# Reading an Antibody Interface on a Bacterial PadR-Type Domain

An arginine on one of the target's helices stood out at this site: its long, positively charged side chain met both acidic and aromatic residues of the antibody. The target was the PadR N-terminal domain-containing protein, a bacterial transcription regulator, and the binder was an antibody Fv with a heavy chain (HC) and a light chain (LC). Every structure and every binding effect described here was computed; none was measured.

Target sequence: MKRLRKPSPQAVSLFAALVLSPSEWRHGYDLSRETGLSSGTLYPLLARWKSAGFLDAEWRASAEAGRPPRQVYRLTAEGLAAARAATRARLPTTTFKEVTA

Starting binder, HC then LC: VH: EVQLVESGGGVVQPGRSLRLSCAASGFTFSSYDMHWVRQAPGKGLEWVAVIFFDGSFKYYADSVKGRFTISRDNSKSTLYLQMNNLRAEDTAVYYCARLPPLGDWLFVTDDEVRSYWGQGTLVTVSS VL: QSVLTQPPSVSAAPGQKVTISCSGSSSNIGGYSVSWYQQLPGTAPKLLIYDDDERPSGIPDRFSGSKSGTSATLGITGLQTGDEADYYCGTSDGNKLSGVFGGGTKLTVL

Predicted starting complex, target first:
């Protein structure tokens, strides 16, 4: 059985962005802009969370003609539950105390 | 009875290349990120590189970036380190390791947070 | 040169307690889980503590971990001669997208 771990600040930031519109499909570029995470940090997180079942991913046609498709991401039901648990688990940096899942 | 067995170490001259292998057994290799960590004689541990479970992302220490390449073959449960343009300061015992996952794994089992290390393979770079 | 600073050595008598510090920054210890490893002479490292303060199965509770701000601490109580080893803290560095280890601490049990 799985237990909750303390999330990284990068994970909290990405989950926070995704829970604002949990039913909407999000482009990685927009998530990068909203979170301030570089592509070198963001896309490994998205890949790992998709593999863990927290995200669905689909290919969408590029807005620019002739460009390859790009992926969009959305929280799964399990991912939404994980995101809510993760945001409760993260406290201000000046006070770290017990969190509940 | 997880096992990680490194091979491919030896004595080489500076500027030469060497390829290390690590045979993994006793766990689902394709589910885990894998690391190389080295230890120069009489010195501490130095993290070298990581490759994600599916090979999608690779990261390197600054000291080896551009010279070393980590790779994996999940069908053979084998991790590799290609070391090019070797230098004397690359002399070390090289460990293949599975380390505890970082905070981007929010929910874990007991087994997923275990650490496993091989016995190490010695690389000596000298004239 | 590690960005994580540990004392080079510590010593104490059998039965006593010792602490080992690991100092870093907001880009590593302050933002990421800390692990502690024991390396007995001539062997590969062994995980003692993960996620700042959690023990894997099989690690006795006389080993403990804690973290405050950008500093982490390994505590060992009831020291035994078999605890004589090198101890390393390890974590991630978010600025370099890399792992990092402290320089190591040699524990001598006198």
């Amino acid at each position: 059985m799985k237990r909750l771990r303390k999330p990284s600040p990068q994970a909290v930031s990405l989950f926070a962005a995704l829970v604002l519109s949990p039913s909407e499909w999000r482009h990685g570029y927009d998530l990068s802009r909203e979170t301030g995470l570089s592509s070198g940090t963001l896309y490994p997180l998205l890949a790992r969370w998709k593999s863990a079942g927290f995200l669905d991913a689909e290919w969408r046609a590029s807005a620019e003609a002739g460009r390859p498709p790009r992926q969009v991401y959305r929280l799964t039901a399990e991912g939404l539950a994980a995101a809510r648990a993760a945001t409760r688990a993260r406290l201000p940096t000046t006070t770290f105390k017990e969190v509940t899942a | 009875e997880v096992q990680l067995v490194e091979s491919g170490g030896g004595v080489v001259q500076p500027g030469r290349s060497l390829r290390l292998s690590c045979a993994a057994s006793g766990f689902t290799f394709s589910s885990y990120d894998m690391h190389w960590v080295r230890q120069a004689p009489g010195k501490g541990l130095e993290w070298v590189a990581v490759i994600f479970f599916d090979g999608s992302f690779k990261y390197y220490a600054d000291s080896v970036k551009g010279r070393f390449t980590i790779s994996r073959d999940n069908s053979k449960s084998t991790l590799y380190l290609q070391m090019n343009n070797l230098r004397a300061e690359d002399t070390a015992v090289y460990y293949c390791a599975r380390l505890p996952p970082l905070g981007d794994w929010l929910f874990v089992t007991d087994d997923e947070v275990r650490s496993y290390w091989g016995q190490g393979t010695l690389v000596t770079v000298s004239s | 040169q590690s960005v994580l600073t540990q004392p080079p050595s510590v010593s104490a008598a059998p039965g006593q307690k010792v602490t080992i510090s690991c100092s870093g920054s907001s880009s590593n210890i302050g933002g990421y889980s800390v692990s502690w490893y024991q390396q007995l002479p001539g062997t590969a490292p062994k995980l003692l503590i993960y996620d700042d303060d959690e023990r894997p199965s099989g690690i006795p509770d006389r080993f403990s971990g804690s973290k405050s701000g950008t500093s982490a601490t390994l505590g060992i109580t009831g020291l035994q001669t078999g605890d004589e080893a090198d101890y390393y803290c390890g974590t991630s560095d978010g600025n370099k997208l890399s792992g990092v280890f402290g320089g190591g601490t040699k524990l001598t049990v006198l």

Residues are numbered sequentially along each chain. The distinctive arginine was target Arg48. In the starting model it formed salt bridges with HC Asp33 and Asp104, while HC Phe52 and Trp105 packed against it. The target's basic N-terminal stretch, including Arg3, Arg5 and Lys6, ran beneath CDR-H3 and the light chain. Between these charged patches lay greasier ground: Pro7, Phe15, Pro44 and Ala47.

## HC p.Trp105Val + LC p.Lys96Pro

HC Trp105, in CDR-H3, made a backbone hydrogen bond to target Arg5 and packed on Arg48. LC Lys96, in CDR-L3, had no steady contact. In our computational screen, this pair was predicted to strengthen binding by a large margin, and the variant became the current lead. Val105 kept both of tryptophan's contacts, and Pro96 packed on Thr41. The bulky ring was perhaps dispensable, and a lysine was removed from a basic neighborhood, but the two effects could not be separated.

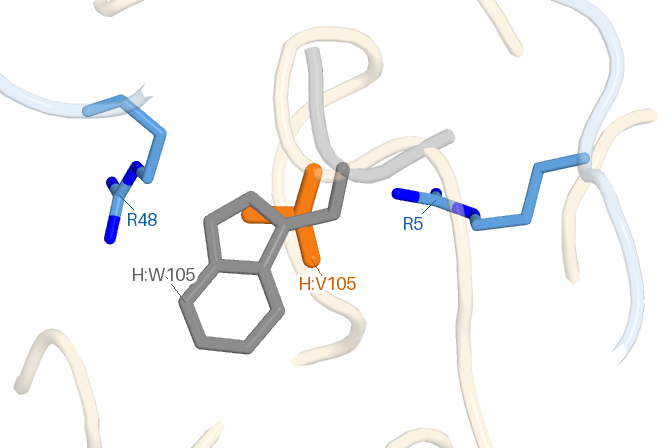
HC p.Trp105Val near target Arg5 and Arg48, with the old side chain in gray, the new one in orange and the target's residues in blue. Only one of the repeated predictions is pictured each time, with dashes for its possible hydrogen bonds; some don't hold up in repeat predictions, and the text doesn't count them.

## HC p.Phe53Asn + HC p.Phe57Leu

Both residues sat in CDR-H2. Phe53 packed on target Arg48 and Ser51, and Phe57 on Tyr43, Pro44 and Ala47. Binding to the target after this double substitution was predicted to be much reduced, and the current lead stayed in place. Asn53 had no steady contact and Leu57 only grazed Ala47. Losing two broad aromatic side chains probably cost packing, though the share of each is unknown.

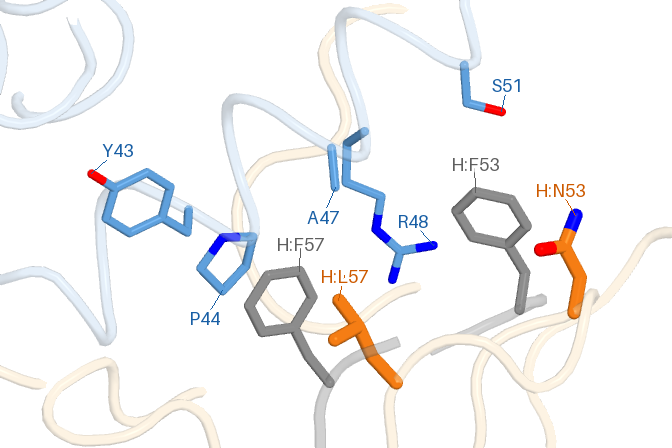
HC p.Phe53Asn and p.Phe57Leu, with target Tyr43, Pro44, Ala47, Arg48 and Ser51.

## HC p.Asp33Glu + HC p.Phe52Asn

Asp33, in CDR-H1, formed a salt bridge with target Arg48; Phe52, in CDR-H2, packed on Pro44 and Arg48. The flag on this pair was a possible large loss of predicted affinity, so the lead was retained. The model gave no dependable placement for the variant, so its contacts could not be read. Asn52 is smaller and more polar than phenylalanine, which may have weakened packing.

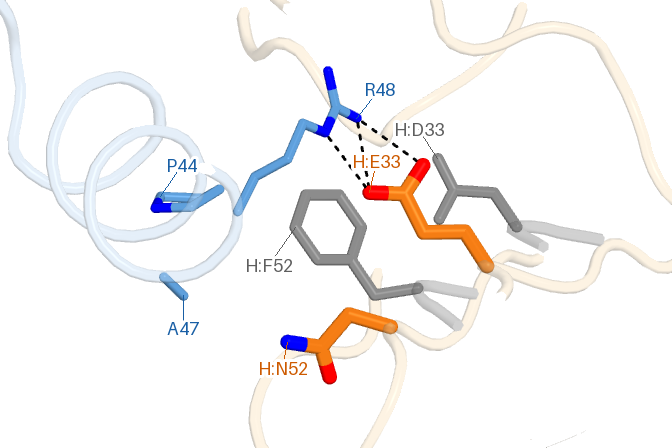
HC p.Asp33Glu and p.Phe52Asn, with target Pro44, Ala47 and Arg48.

## HC p.Leu106His

Leu106, in CDR-H3, packed on target Pro7 and Phe15 and shared a backbone-to-backbone hydrogen bond with Arg5. In our computational screen, this single substitution was predicted to weaken binding severely, and the current lead did not change. His106 kept the backbone bond but lost the packing, and the backbone bonds from HC Leu102 and Val105 to Arg5 disappeared as well. A polar ring appeared to suit this greasy spot poorly.

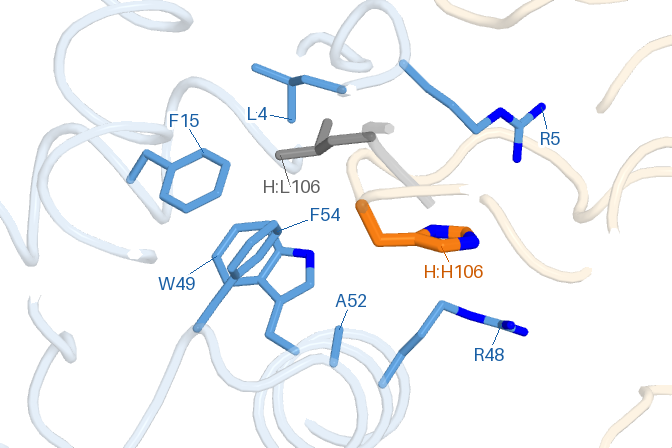
HC p.Leu106His, with target Leu4, Arg5, Phe15, Arg48, Trp49, Ala52 and Phe54.

## HC p.Val113Arg

Val113, near the end of CDR-H3, only brushed target Arg3. Binding after this substitution was predicted to be reduced, plainly though not drastically, and the variant was set aside. Arg113 packed on Arg3 but brought one positive charge up to another. That repulsion probably outweighed the added contact; the hydrogen bond from LC Tyr50 to Arg3 was also lost.

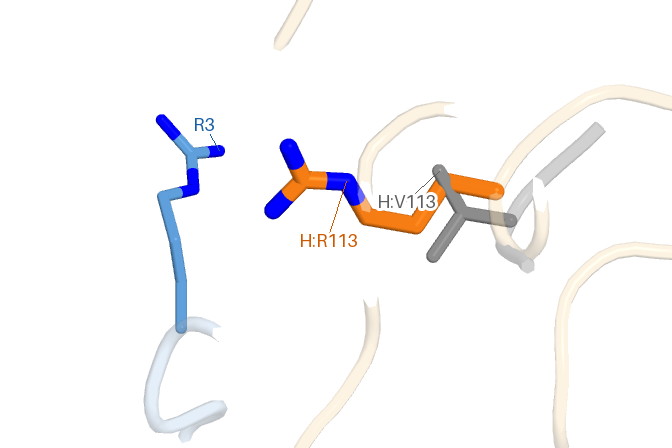
HC p.Val113Arg beside target Arg3.

## HC p.Leu102Pro

Leu102, in CDR-H3, made a backbone hydrogen bond to target Arg5. The flag on this substitution was a possible affinity gain, a plain one by prediction, and the variant became the current lead. Pro102 kept that bond and packed on Arg48, while HC Phe52 reached Ala47. Yet HC Asp104 lost its salt bridge with Arg48, so the contacts alone did not explain the improvement.

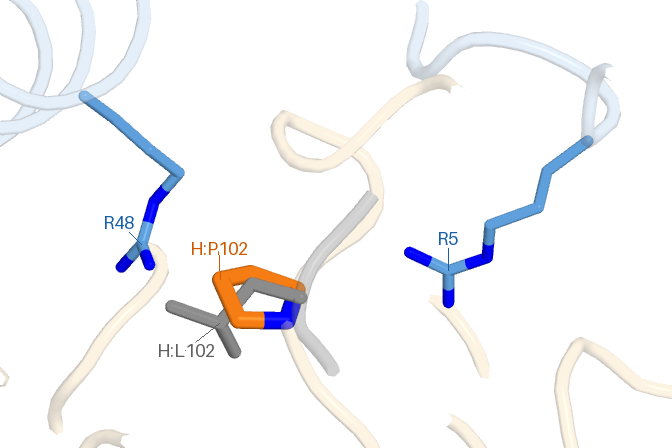
HC p.Leu102Pro, with target Arg5 and Arg48.

## HC p.Leu106Glu

In the new lead, Leu106 packed on target Pro7, Phe15 and Trp49, and still paired backbone to backbone with Arg5. In our computational screen, glutamate here was predicted to weaken binding by a large margin, leaving the lead as it was. Glu106 kept all of these contacts and added packing on Ala11 and a hydrogen bond to Trp49. The likely cost was a charged group placed against largely nonpolar neighbors, a cost that a contact list does not show.

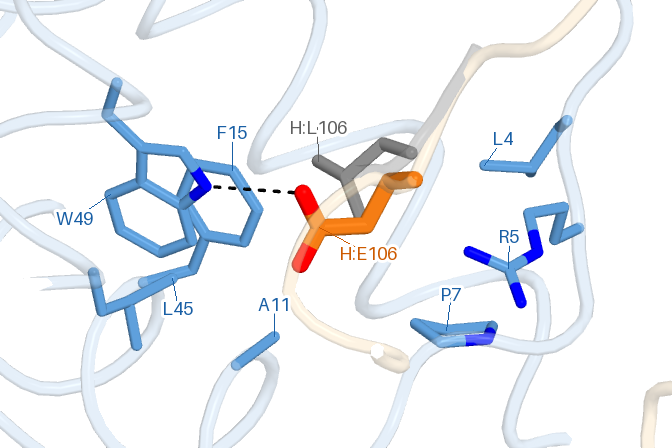
HC p.Leu106Glu, with target Leu4, Arg5, Pro7, Ala11, Phe15, Leu45 and Trp49.

## HC p.Asp33Trp + LC p.Tyr50Lys

HC Asp33 held its salt bridge with target Arg48, and LC Tyr50, a framework residue, made a hydrogen bond to Arg3. Binding after this pair of substitutions was predicted to be much reduced, and the lead stood. No reliable arrangement of the variant emerged, so new contacts could not be described. On charge alone, Trp33 could no longer pair with Arg48, and Lys50 would have added a positive charge near Arg3.

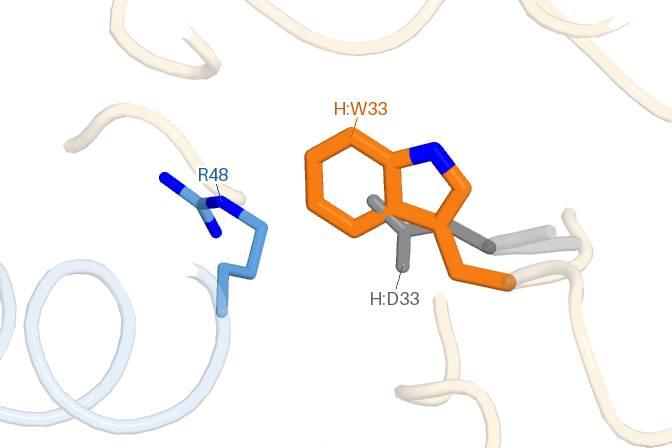
HC p.Asp33Trp beside target Arg48.

## HC p.Gly103Pro

Gly103, in CDR-H3, made only glancing contact with target Arg5, Pro7 and Ser8. The flag on this substitution was a possible no-op for predicted affinity, and it was not carried forward. Pro103 touched Arg5, Lys6 and Ser8 just as lightly, while neighboring Leu106 exchanged packing on Trp49 for packing on Phe54. So small a change in contacts fits a flat result.

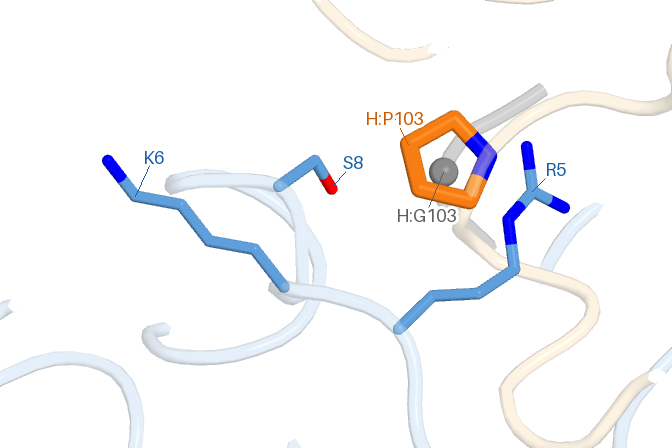
HC p.Gly103Pro, with target Arg5, Lys6 and Ser8.

## LC p.Ser33Asp

Ser33, in CDR-L1, had no steady contact with the target. In our computational screen, this substitution was predicted to leave binding about unchanged, and the lead was kept. Asp33 carried a charge opposite to that of target Arg5 but only skimmed it, probably too lightly to matter.

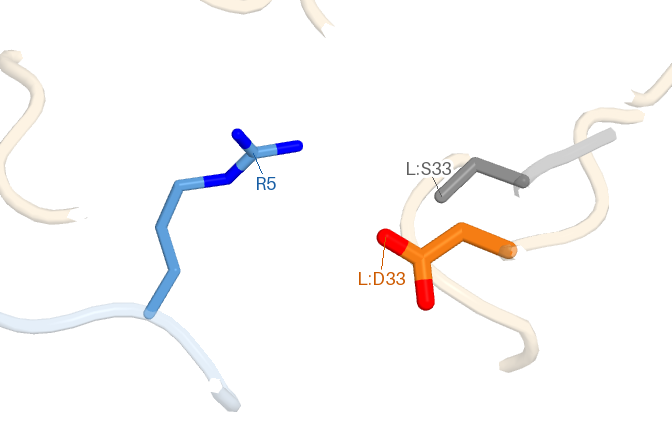
LC p.Ser33Asp near target Arg5.

## LC p.Gly31Asp + LC p.Ser92Asn + LC p.Gly99Arg

Gly31, in CDR-L1, made a backbone hydrogen bond to target Gln10; Ser92 and Gly99, in CDR-L3, had no steady contact. Binding after this triple substitution was predicted to be improved, plainly, and the variant became the current lead. Asp31 packed on Pro9 and hydrogen-bonded to Gln10, while Asn92 and Arg99 still touched nothing steadily. Asp31's polar side chain may have helped, but no variant tested it alone.

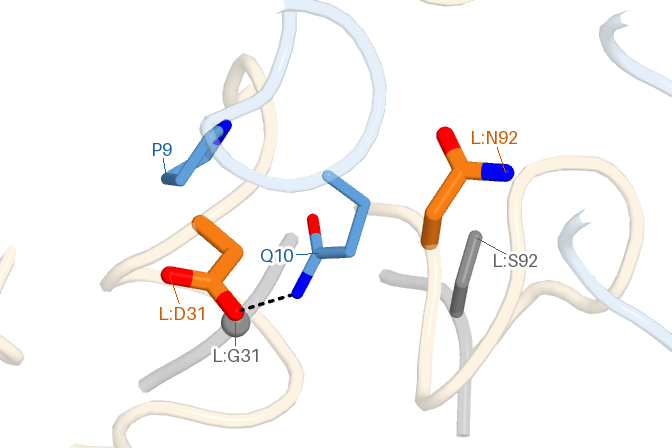
LC p.Gly31Asp and p.Ser92Asn, with target Pro9 and Gln10.

## HC p.Phe57Gln + LC p.Asp31Thr

HC Phe57 packed on target Tyr43, Pro44 and Ala47; LC Asp31 packed on Pro9 and hydrogen-bonded to Gln10. The flag on this pair was a possible affinity loss, predicted to be large, and the lead held. Gln57 kept only Pro44, and Thr31 merely skimmed Pro9 and Gln10. Swapping an aromatic ring for a polar chain probably cost packing, though Thr31 may share the blame.

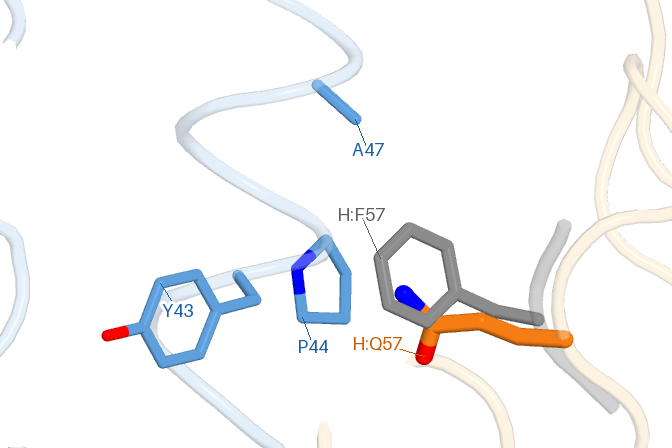
HC p.Phe57Gln, with target Tyr43, Pro44 and Ala47.

## HC p.Gly103His + LC p.Tyr32Lys + LC p.Leu97Ile

HC Gly103 lightly touched target Arg5, Lys6 and Pro7. LC Tyr32 packed on Ser8, and LC Leu97 on Pro44. In our computational screen, this trio was predicted to weaken binding by a large margin, so the lead was unchanged. His103 gained a side-chain hydrogen bond to the backbone of Lys6 and packed on Pro7 and Ser8, but Lys32 barely met Gln10 and Ile97 lost its footing. The light-chain losses may have dominated; the trial cannot apportion them.

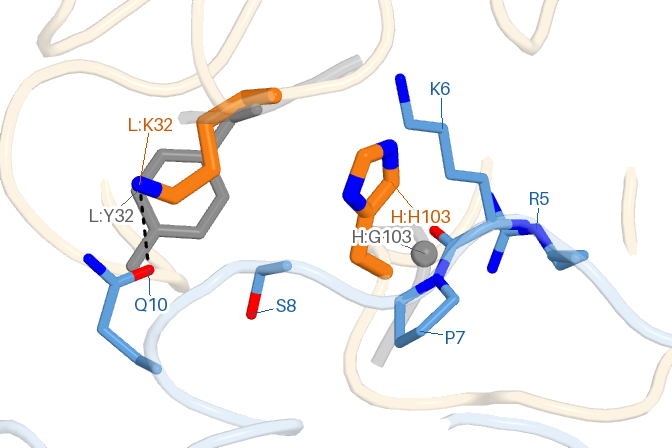
HC p.Gly103His and LC p.Tyr32Lys, with target Arg5, Lys6, Pro7, Ser8 and Gln10.

## HC p.Phe52Trp + HC p.Pro102Asp + LC p.Asp31Arg

HC Phe52 packed on target Pro44, Ala47 and Arg48; HC Pro102 made its backbone bond to Arg5; LC Asp31 contacted Pro9 and Gln10. Binding after these three substitutions was predicted to be reduced, plainly, and the lead remained. Trp52 kept every contact and Asp102 added a salt bridge with Arg48, but Arg31 only brushed its neighbors. Its positive charge, near a basic surface, is one possible cause among the three changes.

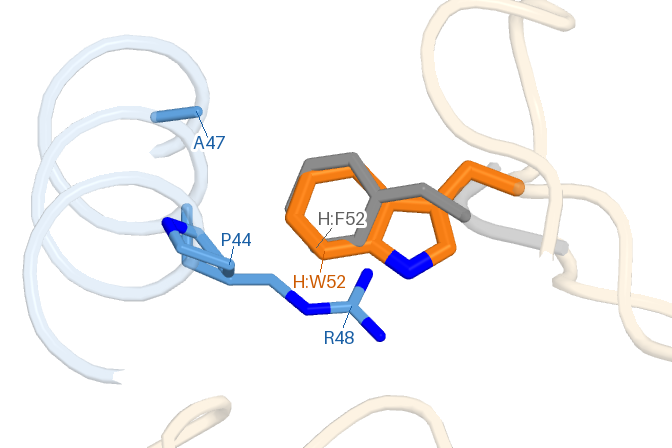
HC p.Phe52Trp, with target Pro44, Ala47 and Arg48.

## HC p.Asp33Glu + HC p.Val105Ile

Asp33 held target Arg48 in a salt bridge; Val105 packed on Arg48 and made a backbone hydrogen bond to Arg5. The flag on this pair was a possible affinity loss, a plain one by prediction, and the variant was not adopted. Glu33 kept the salt bridge, and Ile105 kept the backbone bond but not the packing. HC Asp104 even regained its salt bridge with Arg48, so the contacts did not clearly explain the decline.

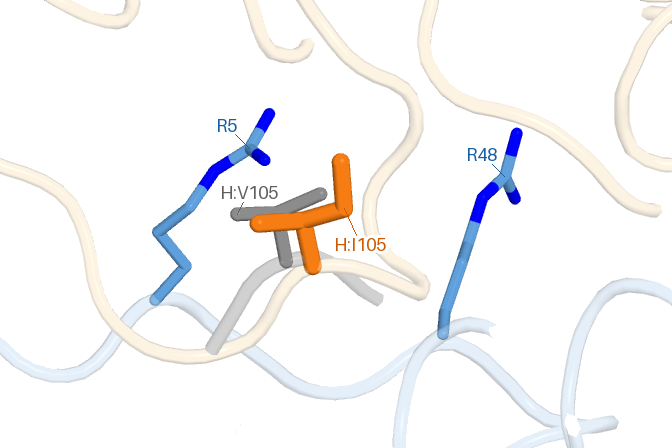
HC p.Val105Ile, with target Arg5 and Arg48.

## LC p.Leu97Arg

Leu97, in CDR-L3, packed on target Pro44. In our computational screen, this single substitution was predicted to weaken binding severely, and the lead was unchanged. Arg97 still packed on Pro44, and its side chain gained a hydrogen bond to the backbone of Thr41. A new positive charge on a surface rich in arginine and lysine probably cost more than that bond returned.

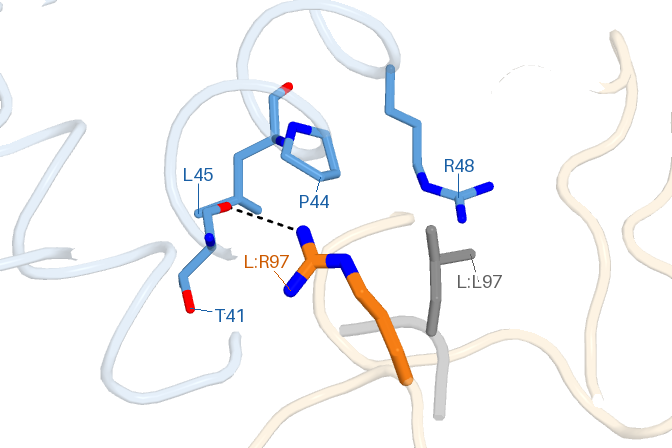
LC p.Leu97Arg, with target Thr41, Pro44, Leu45 and Arg48.

## The best design overall

The overall best was the variant that introduced LC Asp31, Asn92 and Arg99 on top of HC Val105, HC Pro102 and LC Pro96. It was predicted to bind far better than the starting design.

Final binder, HC then LC: VH: EVQLVESGGGVVQPGRSLRLSCAASGFTFSSYDMHWVRQAPGKGLEWVAVIFFDGSFKYYADSVKGRFTISRDNSKSTLYLQMNNLRAEDTAVYYCARLPPPGDVLFVTDDEVRSYWGQGTLVTVSS VL: QSVLTQPPSVSAAPGQKVTISCSGSSSNIGDYSVSWYQQLPGTAPKLLIYDDDERPSGIPDRFSGSKSGTSATLGITGLQTGDEADYYCGTNDGNPLSRVFGGGTKLTVL

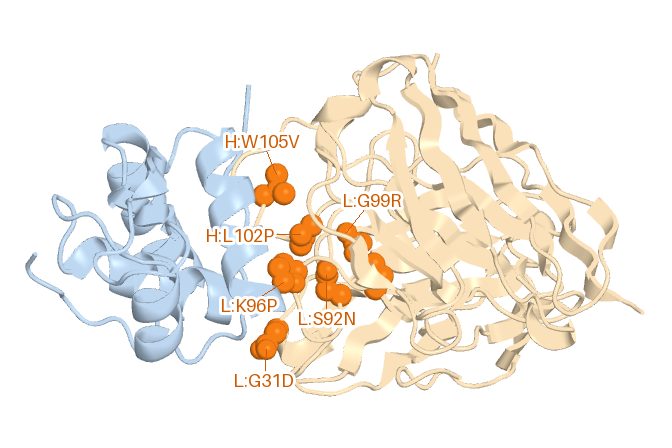
The whole final complex, with the target in pale blue, the binder in pale orange and the side chains that differ from the start as orange spheres.

## What this target wants from a binder

The clearest lesson concerned HC position 106. The predictions favored a nonpolar leucine beside target Pro7 and Phe15; histidine and glutamate, each tested alone, were both predicted to be far worse, even though glutamate kept its contacts.

Around target Tyr43, Pro44 and Ala47, they favored aromatic side chains at HC 52, 53 and 57. Smaller or polar replacements accompanied large predicted losses, but always in combinations. At HC 33, aspartate facing Arg48 was favored over glutamate or tryptophan, with the same caveat.

The basic surface argued against added positive charge: arginine alone at HC 113 or LC 97 was predicted to hurt. An added acid was no guarantee of gain, since aspartate at LC 33 changed little. Aspartate at LC 31, near Pro9 and Gln10, looked promising but was never isolated.

In CDR-H3, proline at HC 102 was favored on its own, and compact valine at HC 105 in combination. Finally, new contacts were not enough by themselves: several variants gained hydrogen bonds or salt bridges and were still predicted to bind less well.